# Substitutions in a nanobody against a Bacillota HD domain protein

The target was an HD domain-containing protein from Bacillota: MAAWQRVIDLFRFKLRKDDRQLAESYLEEAGLFLFNQMSYADQKHAVNVGRYLLSDKIDTTGADLKLLIKAALLHDVGKVKGEIAWWNRIIVGVIRRFFPKLRQKRAKRGEAGLGHALYVDLSHPDRGAYMAQSLGIDPTVVSLIKHHHDPLNEQASLELALLQIADAKS

The starting binder was a 116-residue nanobody (VHH): QVQLQESGGGLVQPGGSLRLSCAASGDTSNILAVGWYRQSPGKQRELVATILINGGTFHVYSVKGRFTISRENAKNAWYLQMNSLKPEDTGVYYCHAGILFSPPSWGQGTQVTVSS

Computed backbone of the complex, before any changes:
Amino acid sequence: MAAWQRVIDLFRFKLRKDDRQLAESYLEEAGLFLFNQMSYADQKHAVNVGRYLLSDKIDTTGADLKLLIKAALLHDVGKVKGEIAWWNRIIVGVIRRFFPKLRQKRAKRGEAGLGHALYVDLSHPDRGAYMAQSLGIDPTVVSLIKHHHDPLNEQASLELALLQIADAKS
Amino acid sequence: QVQLQESGGGLVQPGGSLRLSCAASGDTSNILAVGWYRQSPGKQRELVATILINGGTFHVYSVKGRFTISRENAKNAWYLQMNSLKPEDTGVYYCHAGILFSPPSWGQGTQVTVSS
């Protein structure tokens, strides 16, 4: 179900007006620039994560909700559009879900193709964080981007835990 | 390590143009973004423009339409074309590289002075 919807999203060409308005209402010019560098499918996923955090399905009491939504919208910016062919995005999704050790073995930076797509998938939290830092994005948001796939520990912020829950549900 | 060298600064009259250059050396394989920051007297460094690994460009509002960031194909070189310069553009301009798994790399800076 979720994998099938992600395939459909690869062929969509624009966000709905209300989805775009959500990104524009939380992101300043530099953040919106980064958001726009993602594929349509990744933009839609980021908006879905943000909407989940804004919904009544999760208790965000105590969190800095504005920072959290910014982080949700930007968490995948390490996956820039045009770097990875759409068929490799599908294959990477299958490998990540069913063969995660193969992802670790076959990820290779550099050349176009499946190896590079696996590298981008594996490294995107760090890639996104370093890109956002270079554009002066709020350091708290940069940290959330960097760590959004890290195992939670006792020093993890409420915002990180909430981001991971919302990312998993979307 | 990535080392950055800027050039092209100088003194220019209001309305004039300058072209800043930035050359990168060392291991450039992990560069994700290259851009320019500037520091005016008594102020903190501020972002001016950046170009991402995919070629996407960003310019802050105060320079949009006047400044253009670009990358030299086949070389590790970047340019900031600055047109219609104003006295407010005066400052030290720093090339900046965002690098995966490394602290950012900064150039030494080049002075741009816009004065009658």

The site was mostly helical. It combined a nonpolar patch of target residues F33, M131 and L135, bordered by E29 and Q37, with a more polar stretch containing D126, R127 and Y130. Target loops contributed V80, K81, E83 and R109. The nanobody met this surface with its three binding loops, CDR1 to CDR3, and part of its framework.

Residues are numbered sequentially along each chain, not by an antibody scheme. All structures and binding effects here were computed, and none has been tested in the lab. Each mutant was built from and compared with the best design so far, called the reference.

## S102G

Replacing S102 in the binder's CDR3 with glycine reduced predicted binding. The serine had only grazed target Y130, and the glycine made no consistent contact. So small a loss explains little, although glycine may have made the loop more flexible. The starting design remained the reference.

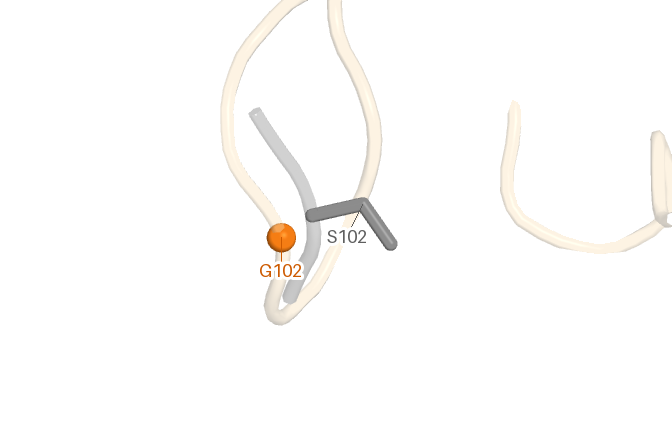
S102G, with no target residue near enough to draw; close-ups show the old side chain in gray, the new one in orange and target residues in blue. Here and below, any dashes link polar atoms that lie close in one sampled model; a bond that most other predictions lack is treated as absent in the text.

## F101I

The neighboring CDR3 substitution F101I left predicted binding essentially unchanged. Phenylalanine had rested against target D126, whereas isoleucine lay against target R109. Elsewhere, binder L32 reached target Y130 and binder I53 reached target E83, but the losses included the hydrogen bond from binder N30 to R109. These changes may have offset one another, and F101 was retained.

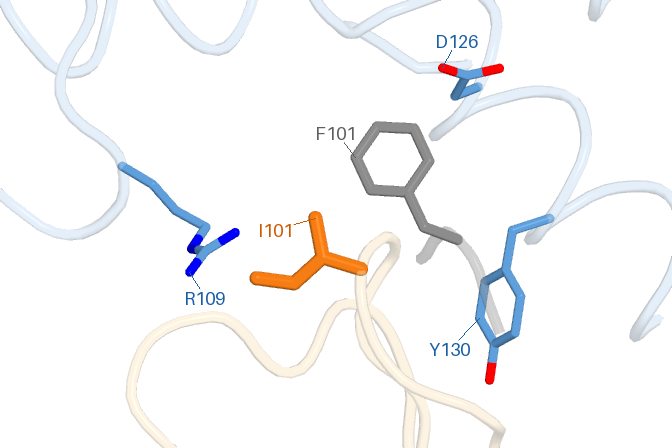
F101I with target residues R109, D126 and Y130.

## N54D and S102L

Together, N54D in CDR2 and S102L in CDR3 were predicted to weaken binding greatly. In the reference, binder N54 hydrogen-bonded to target Q37 and touched target V80, while S102 sat at the fringe of the interface. The mutant could not be placed reliably on the target, so there were no new contacts to interpret. This pair alone could not show which substitution was responsible, and neither was kept.

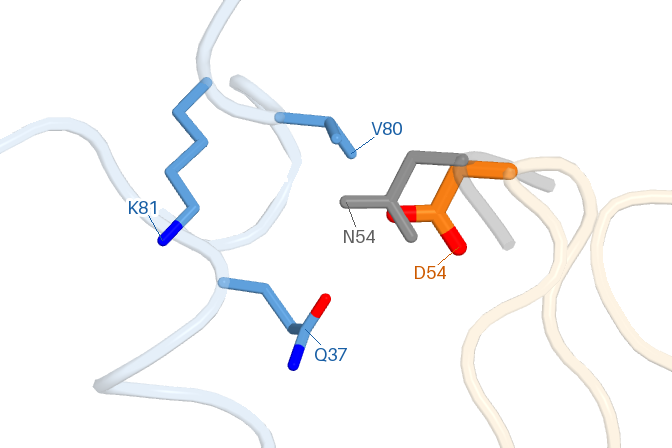
N54D with target residues Q37, V80 and K81.

## L100R

The predicted effect of L100R, in CDR3, was negative. Leucine had lain across target D126, R127 and Y130. Arginine formed a salt bridge with D126 and a hydrogen bond to target Y119, but it gave up R127, and binder F101 lost its own contact with D126. The new polar interactions may not have repaid those losses and the cost of drawing a charged group out of water. Leucine stayed.

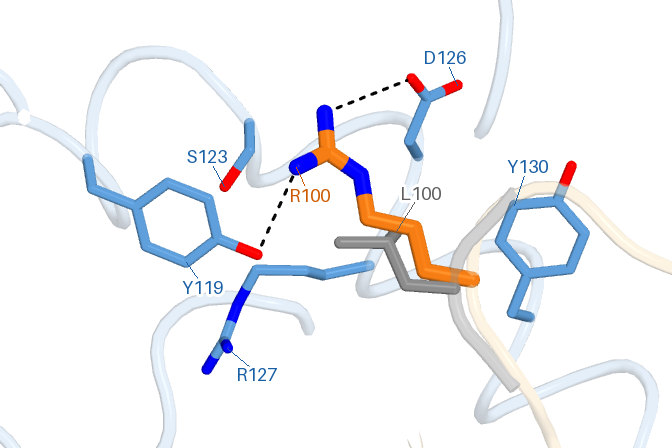
L100R with target residues Y119, S123, D126, R127 and Y130.

## N54D

With N54D alone, predicted affinity decreased sharply. Again no dependable model of the complex emerged, so S102L was not needed to produce that result. Aspartate is nearly the same shape as asparagine, but it carries a negative charge and its side chain cannot donate a hydrogen bond. The surface around target Q37 and V80 probably suited the neutral amide better, and the reference kept N54.

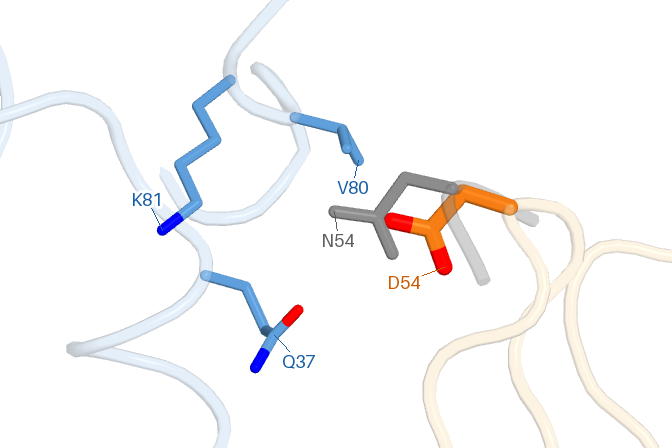
The single substitution N54D beside target Q37, V80 and K81.

## N30W and L100R

Combining N30W in CDR1 with L100R was predicted to destabilize the complex. Tryptophan exchanged the hydrogen bond between binder N30 and target R109 for packing against R109 and target Y119. R100 behaved as before, pairing with target D126 while binder F101 lost touch with that residue. The added aromatic surface evidently did not make up for the arginine, though its own effect was not isolated. Both substitutions were dropped.

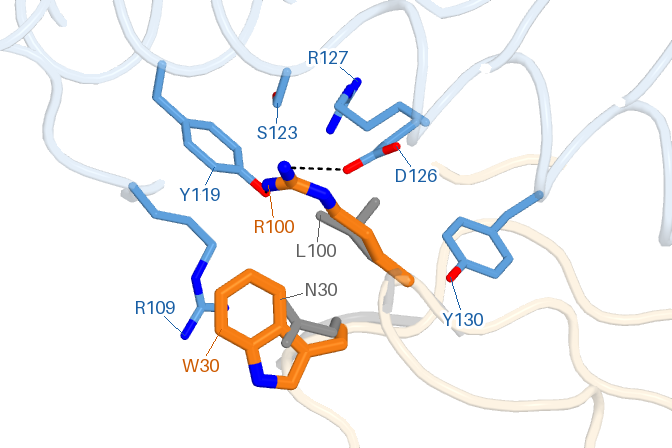
N30W and L100R with target residues R109, Y119, S123, D126, R127 and Y130.

## I99V and F101Y

The CDR3 pair I99V and F101Y improved predicted binding. Binder position 99 only brushed target Y130, whether it held isoleucine or valine. At position 101, tyrosine preserved the ring's contact with target D126 and added a hydrogen bond to it, while binder L52 lost contact with target M131.

A tyrosine hydroxyl is a good donor for a carboxylate, which makes the new bond a plausible explanation. Neither substitution was tried alone, however, so the credit belongs to the pair. This mutant became the reference.

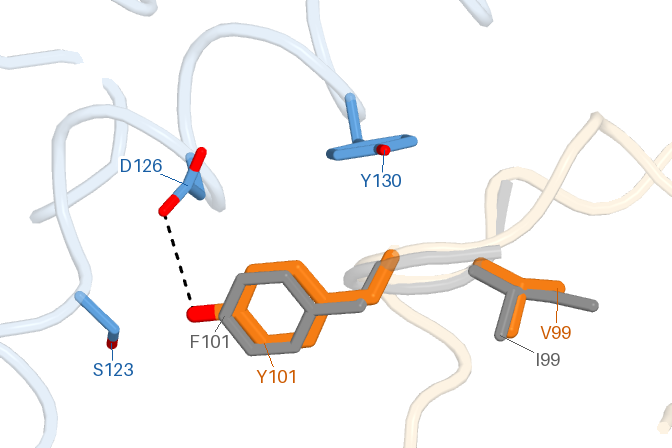
I99V and F101Y with target residues S123, D126 and Y130.

## N30S and L100V

Predicted affinity stayed about level when N30S and L100V were added. Serine touched target R109 without the asparagine's hydrogen bond, and binder D27 formed a salt bridge with that arginine. Valine held on to target D126 and R127 but no longer reached target Y130, which instead met binder L32 and hydrogen-bonded to binder H96. The rearrangement brought no clear net benefit, and the pair was not carried forward.

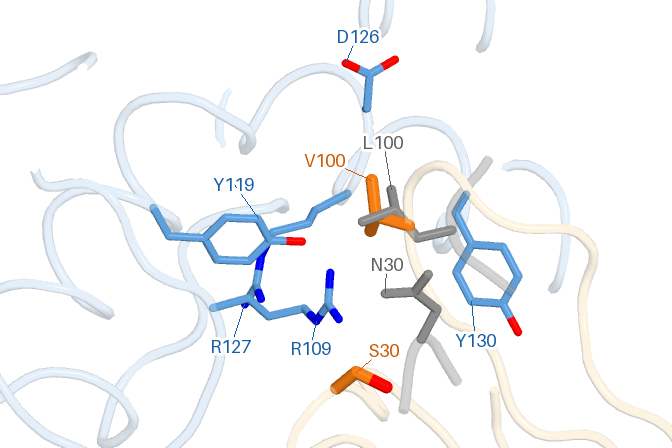
N30S and L100V with target residues R109, Y119, D126, R127 and Y130.

## I53V

Shortening a CDR2 side chain with I53V had no appreciable predicted effect. Both residues made only glancing contact with target V80, E83 and R127, so the methyl group that was removed had probably contributed little. The reference kept isoleucine.

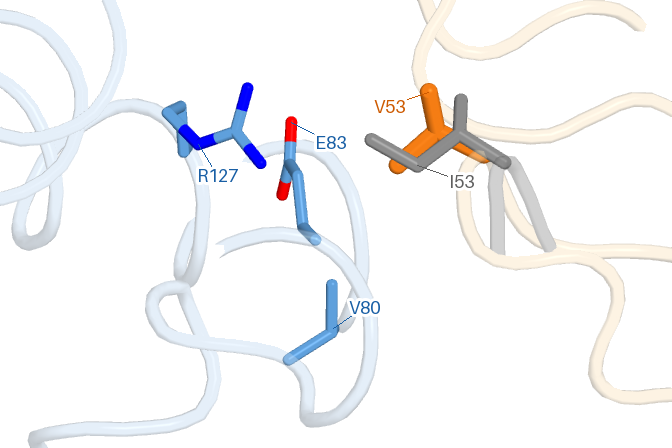
I53V with target residues V80, E83 and R127.

## L100V

On its own, L100V was predicted to strengthen binding. Valine again kept target D126 and R127 and released target Y130. That tyrosine gained contact with binder L32 and a hydrogen bond to binder H96, which left target S134. Binder L52 also recovered its contact with target M131.

A compact nonpolar residue here may have let its neighbors settle around Y130, while preserving the R127 contact that arginine had lost. Comparison with the earlier pair suggested that N30S had masked the benefit, though the contacts did not show how. L100V joined I99V and F101Y in the reference.

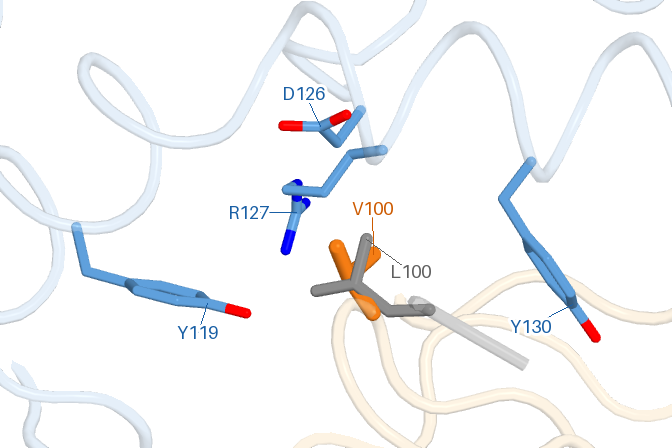
L100V with target residues Y119, D126, R127 and Y130.

## L52Y and G98D

The mutant carrying L52Y in CDR2 and G98D in CDR3 showed a large decrease in predicted affinity. Binder L52 had nestled among target F33, Q37 and M131, and the backbone of binder G98 had hydrogen-bonded to target Y130. No trustworthy bound arrangement was found for the mutant. Tyrosine might have crowded the space that leucine filled, or aspartate might have added bulk and charge where only glycine fitted. The two effects could not be separated, and both substitutions were discarded.

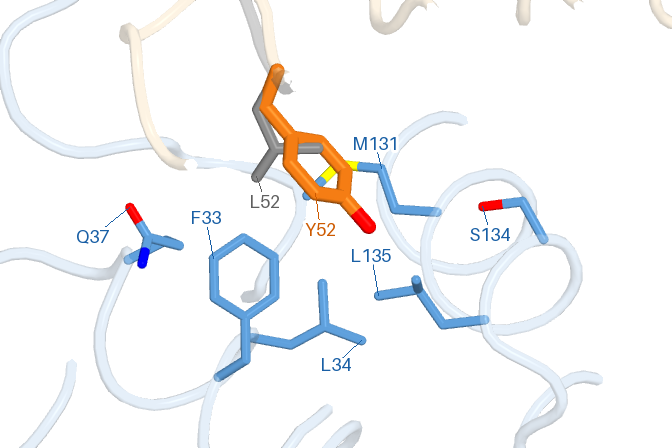
L52Y, overlaid on the reference's pose, with target residues F33, L34, Q37, M131, S134 and L135.

## A33L

Predicted affinity increased with A33L in CDR1. Alanine had scarcely reached target Y130, but the longer leucine lay against both Y130 and target M131. Binder V100 also picked up Y130, and binder I53 came into contact with target E83.

In exchange, binder L32 lost Y130, and hydrogen bonds disappeared between the binder G98 backbone and Y130 and between binder Y37 and the target S134 backbone. Filling the space beside an aromatic ring and a methionine apparently outweighed those losses. A33L was added to the reference.

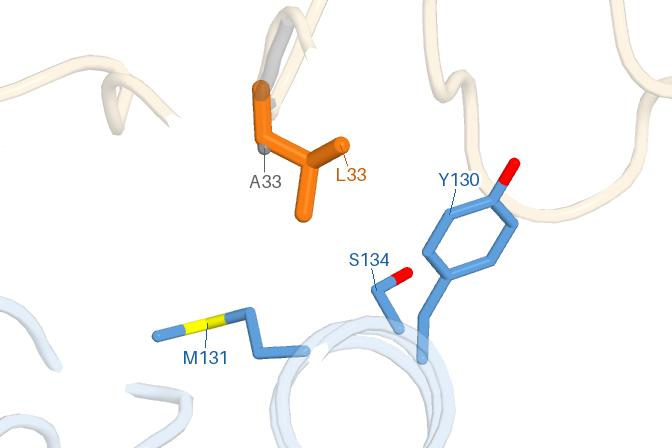
A33L with target residues Y130, M131 and S134.

## F58Y

In CDR2, F58Y left predicted binding about where it was. Either ring sat against target E29, A30, F33 and L135. Unlike the tyrosine at binder position 101, this one gained no hydrogen bond to the target, suggesting that the ring supplied what mattered here. Phenylalanine was retained.

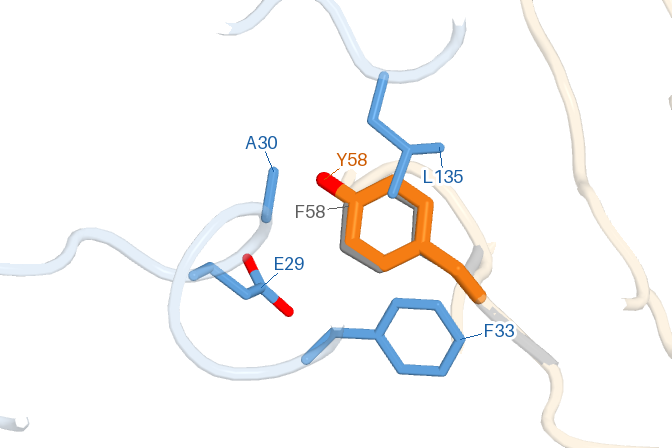
F58Y with target residues E29, A30, F33 and L135.

## N30S

Tried alone, N30S had a roughly neutral predicted effect. In the current reference, binder N30 touched target R109 without hydrogen-bonding to it, and serine did the same. The salt bridge from binder D27 to R109 reappeared but brought no evident advantage, perhaps because water competes well for charges on a loop. The reference did not change.

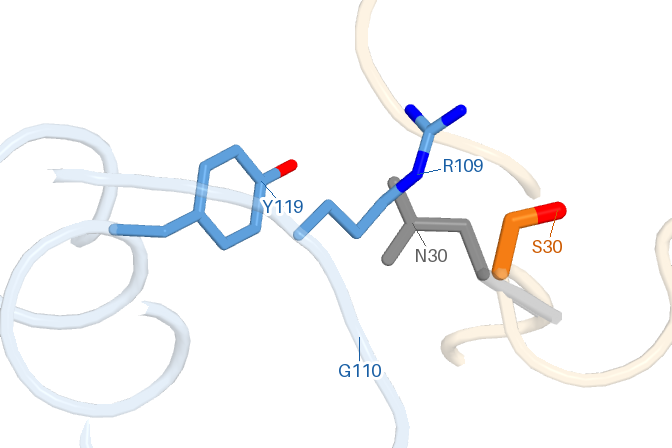
N30S with target residues R109, G110 and Y119.

## L32K

The CDR1 substitution L32K was predicted to destabilize the complex severely. Leucine had leaned on target R127 and M131, and with lysine the binder's position on the target became uncertain. A positive charge would have sat next to an arginine and a nonpolar methionine, so repulsion and the cost of burying the charge were both plausible causes. L32 stayed.

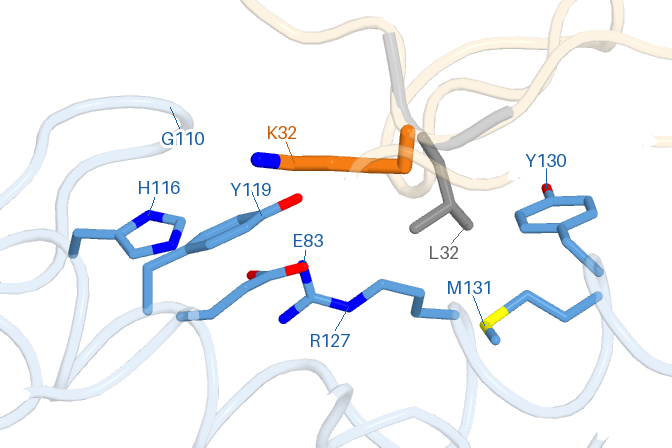
L32K with target residues including E83, Y119, R127, Y130 and M131.

## N30D and I53V

Pairing N30D with I53V made little difference to predicted binding. Aspartate kept the contact with target R109 and added a salt bridge to it, along with a hydrogen bond to the backbone of target G110. Valine largely lost the contact that binder I53 now made with target E83. A gain and a loss may have canceled, or both may have been minor. Neither substitution was adopted.

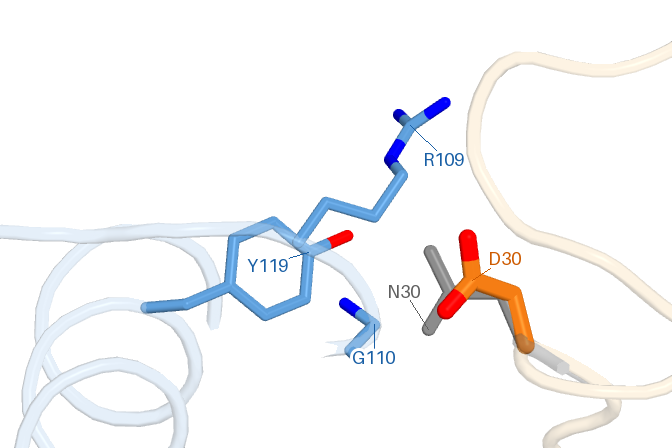
N30D with target residues R109, G110 and Y119.

## The final design

The best design carried A33L, I99V, L100V and F101Y. Its predicted binding was greatly improved over the start, and its interface was modeled with confidence.

Its sequence was: QVQLQESGGGLVQPGGSLRLSCAASGDTSNILLVGWYRQSPGKQRELVATILINGGTFHVYSVKGRFTISRENAKNAWYLQMNSLKPEDTGVYYCHAGVVYSPPSWGQGTQVTVSS

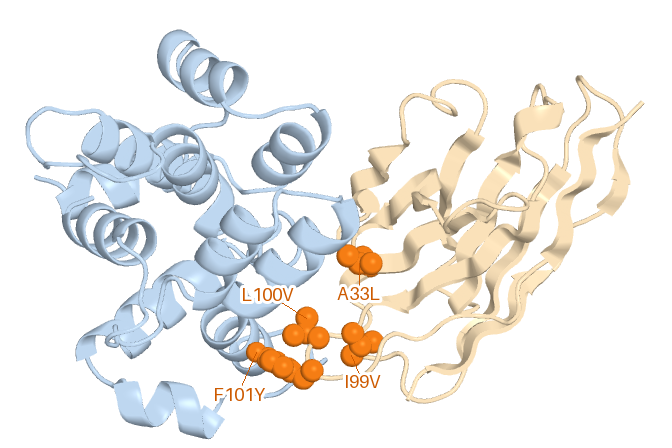
The final complex, with the target in pale blue, the binder in pale orange and the side chains that differ from the start as orange spheres.

## What this target wants from a binder

The predictions favored a closely fitted nonpolar center. Leucines at binder positions 32 and 33 covered target R127, Y130 and M131. Binder L52 and an aromatic ring at 58, either phenylalanine or tyrosine, covered the patch around target F33, while binder L47 and T50 met target L135. At binder position 100, compact valine was preferred to leucine, and leucine to arginine.

The favored polar contacts came from neutral side chains: asparagine at binder position 54, facing target Q37, and tyrosine at 101, facing target D126, although the tyrosine was assessed only together with V99. Binder positions 30 and 53 tolerated conservative changes, and extra salt bridges to target R109 brought no clear predicted gain.

The predictions argued against lysine at binder position 32, aspartate at 54, arginine at 100, glycine at 102, and the combination of L52Y with G98D. Even beside charged target residues, they favored uncharged side chains of the appropriate size over added charge.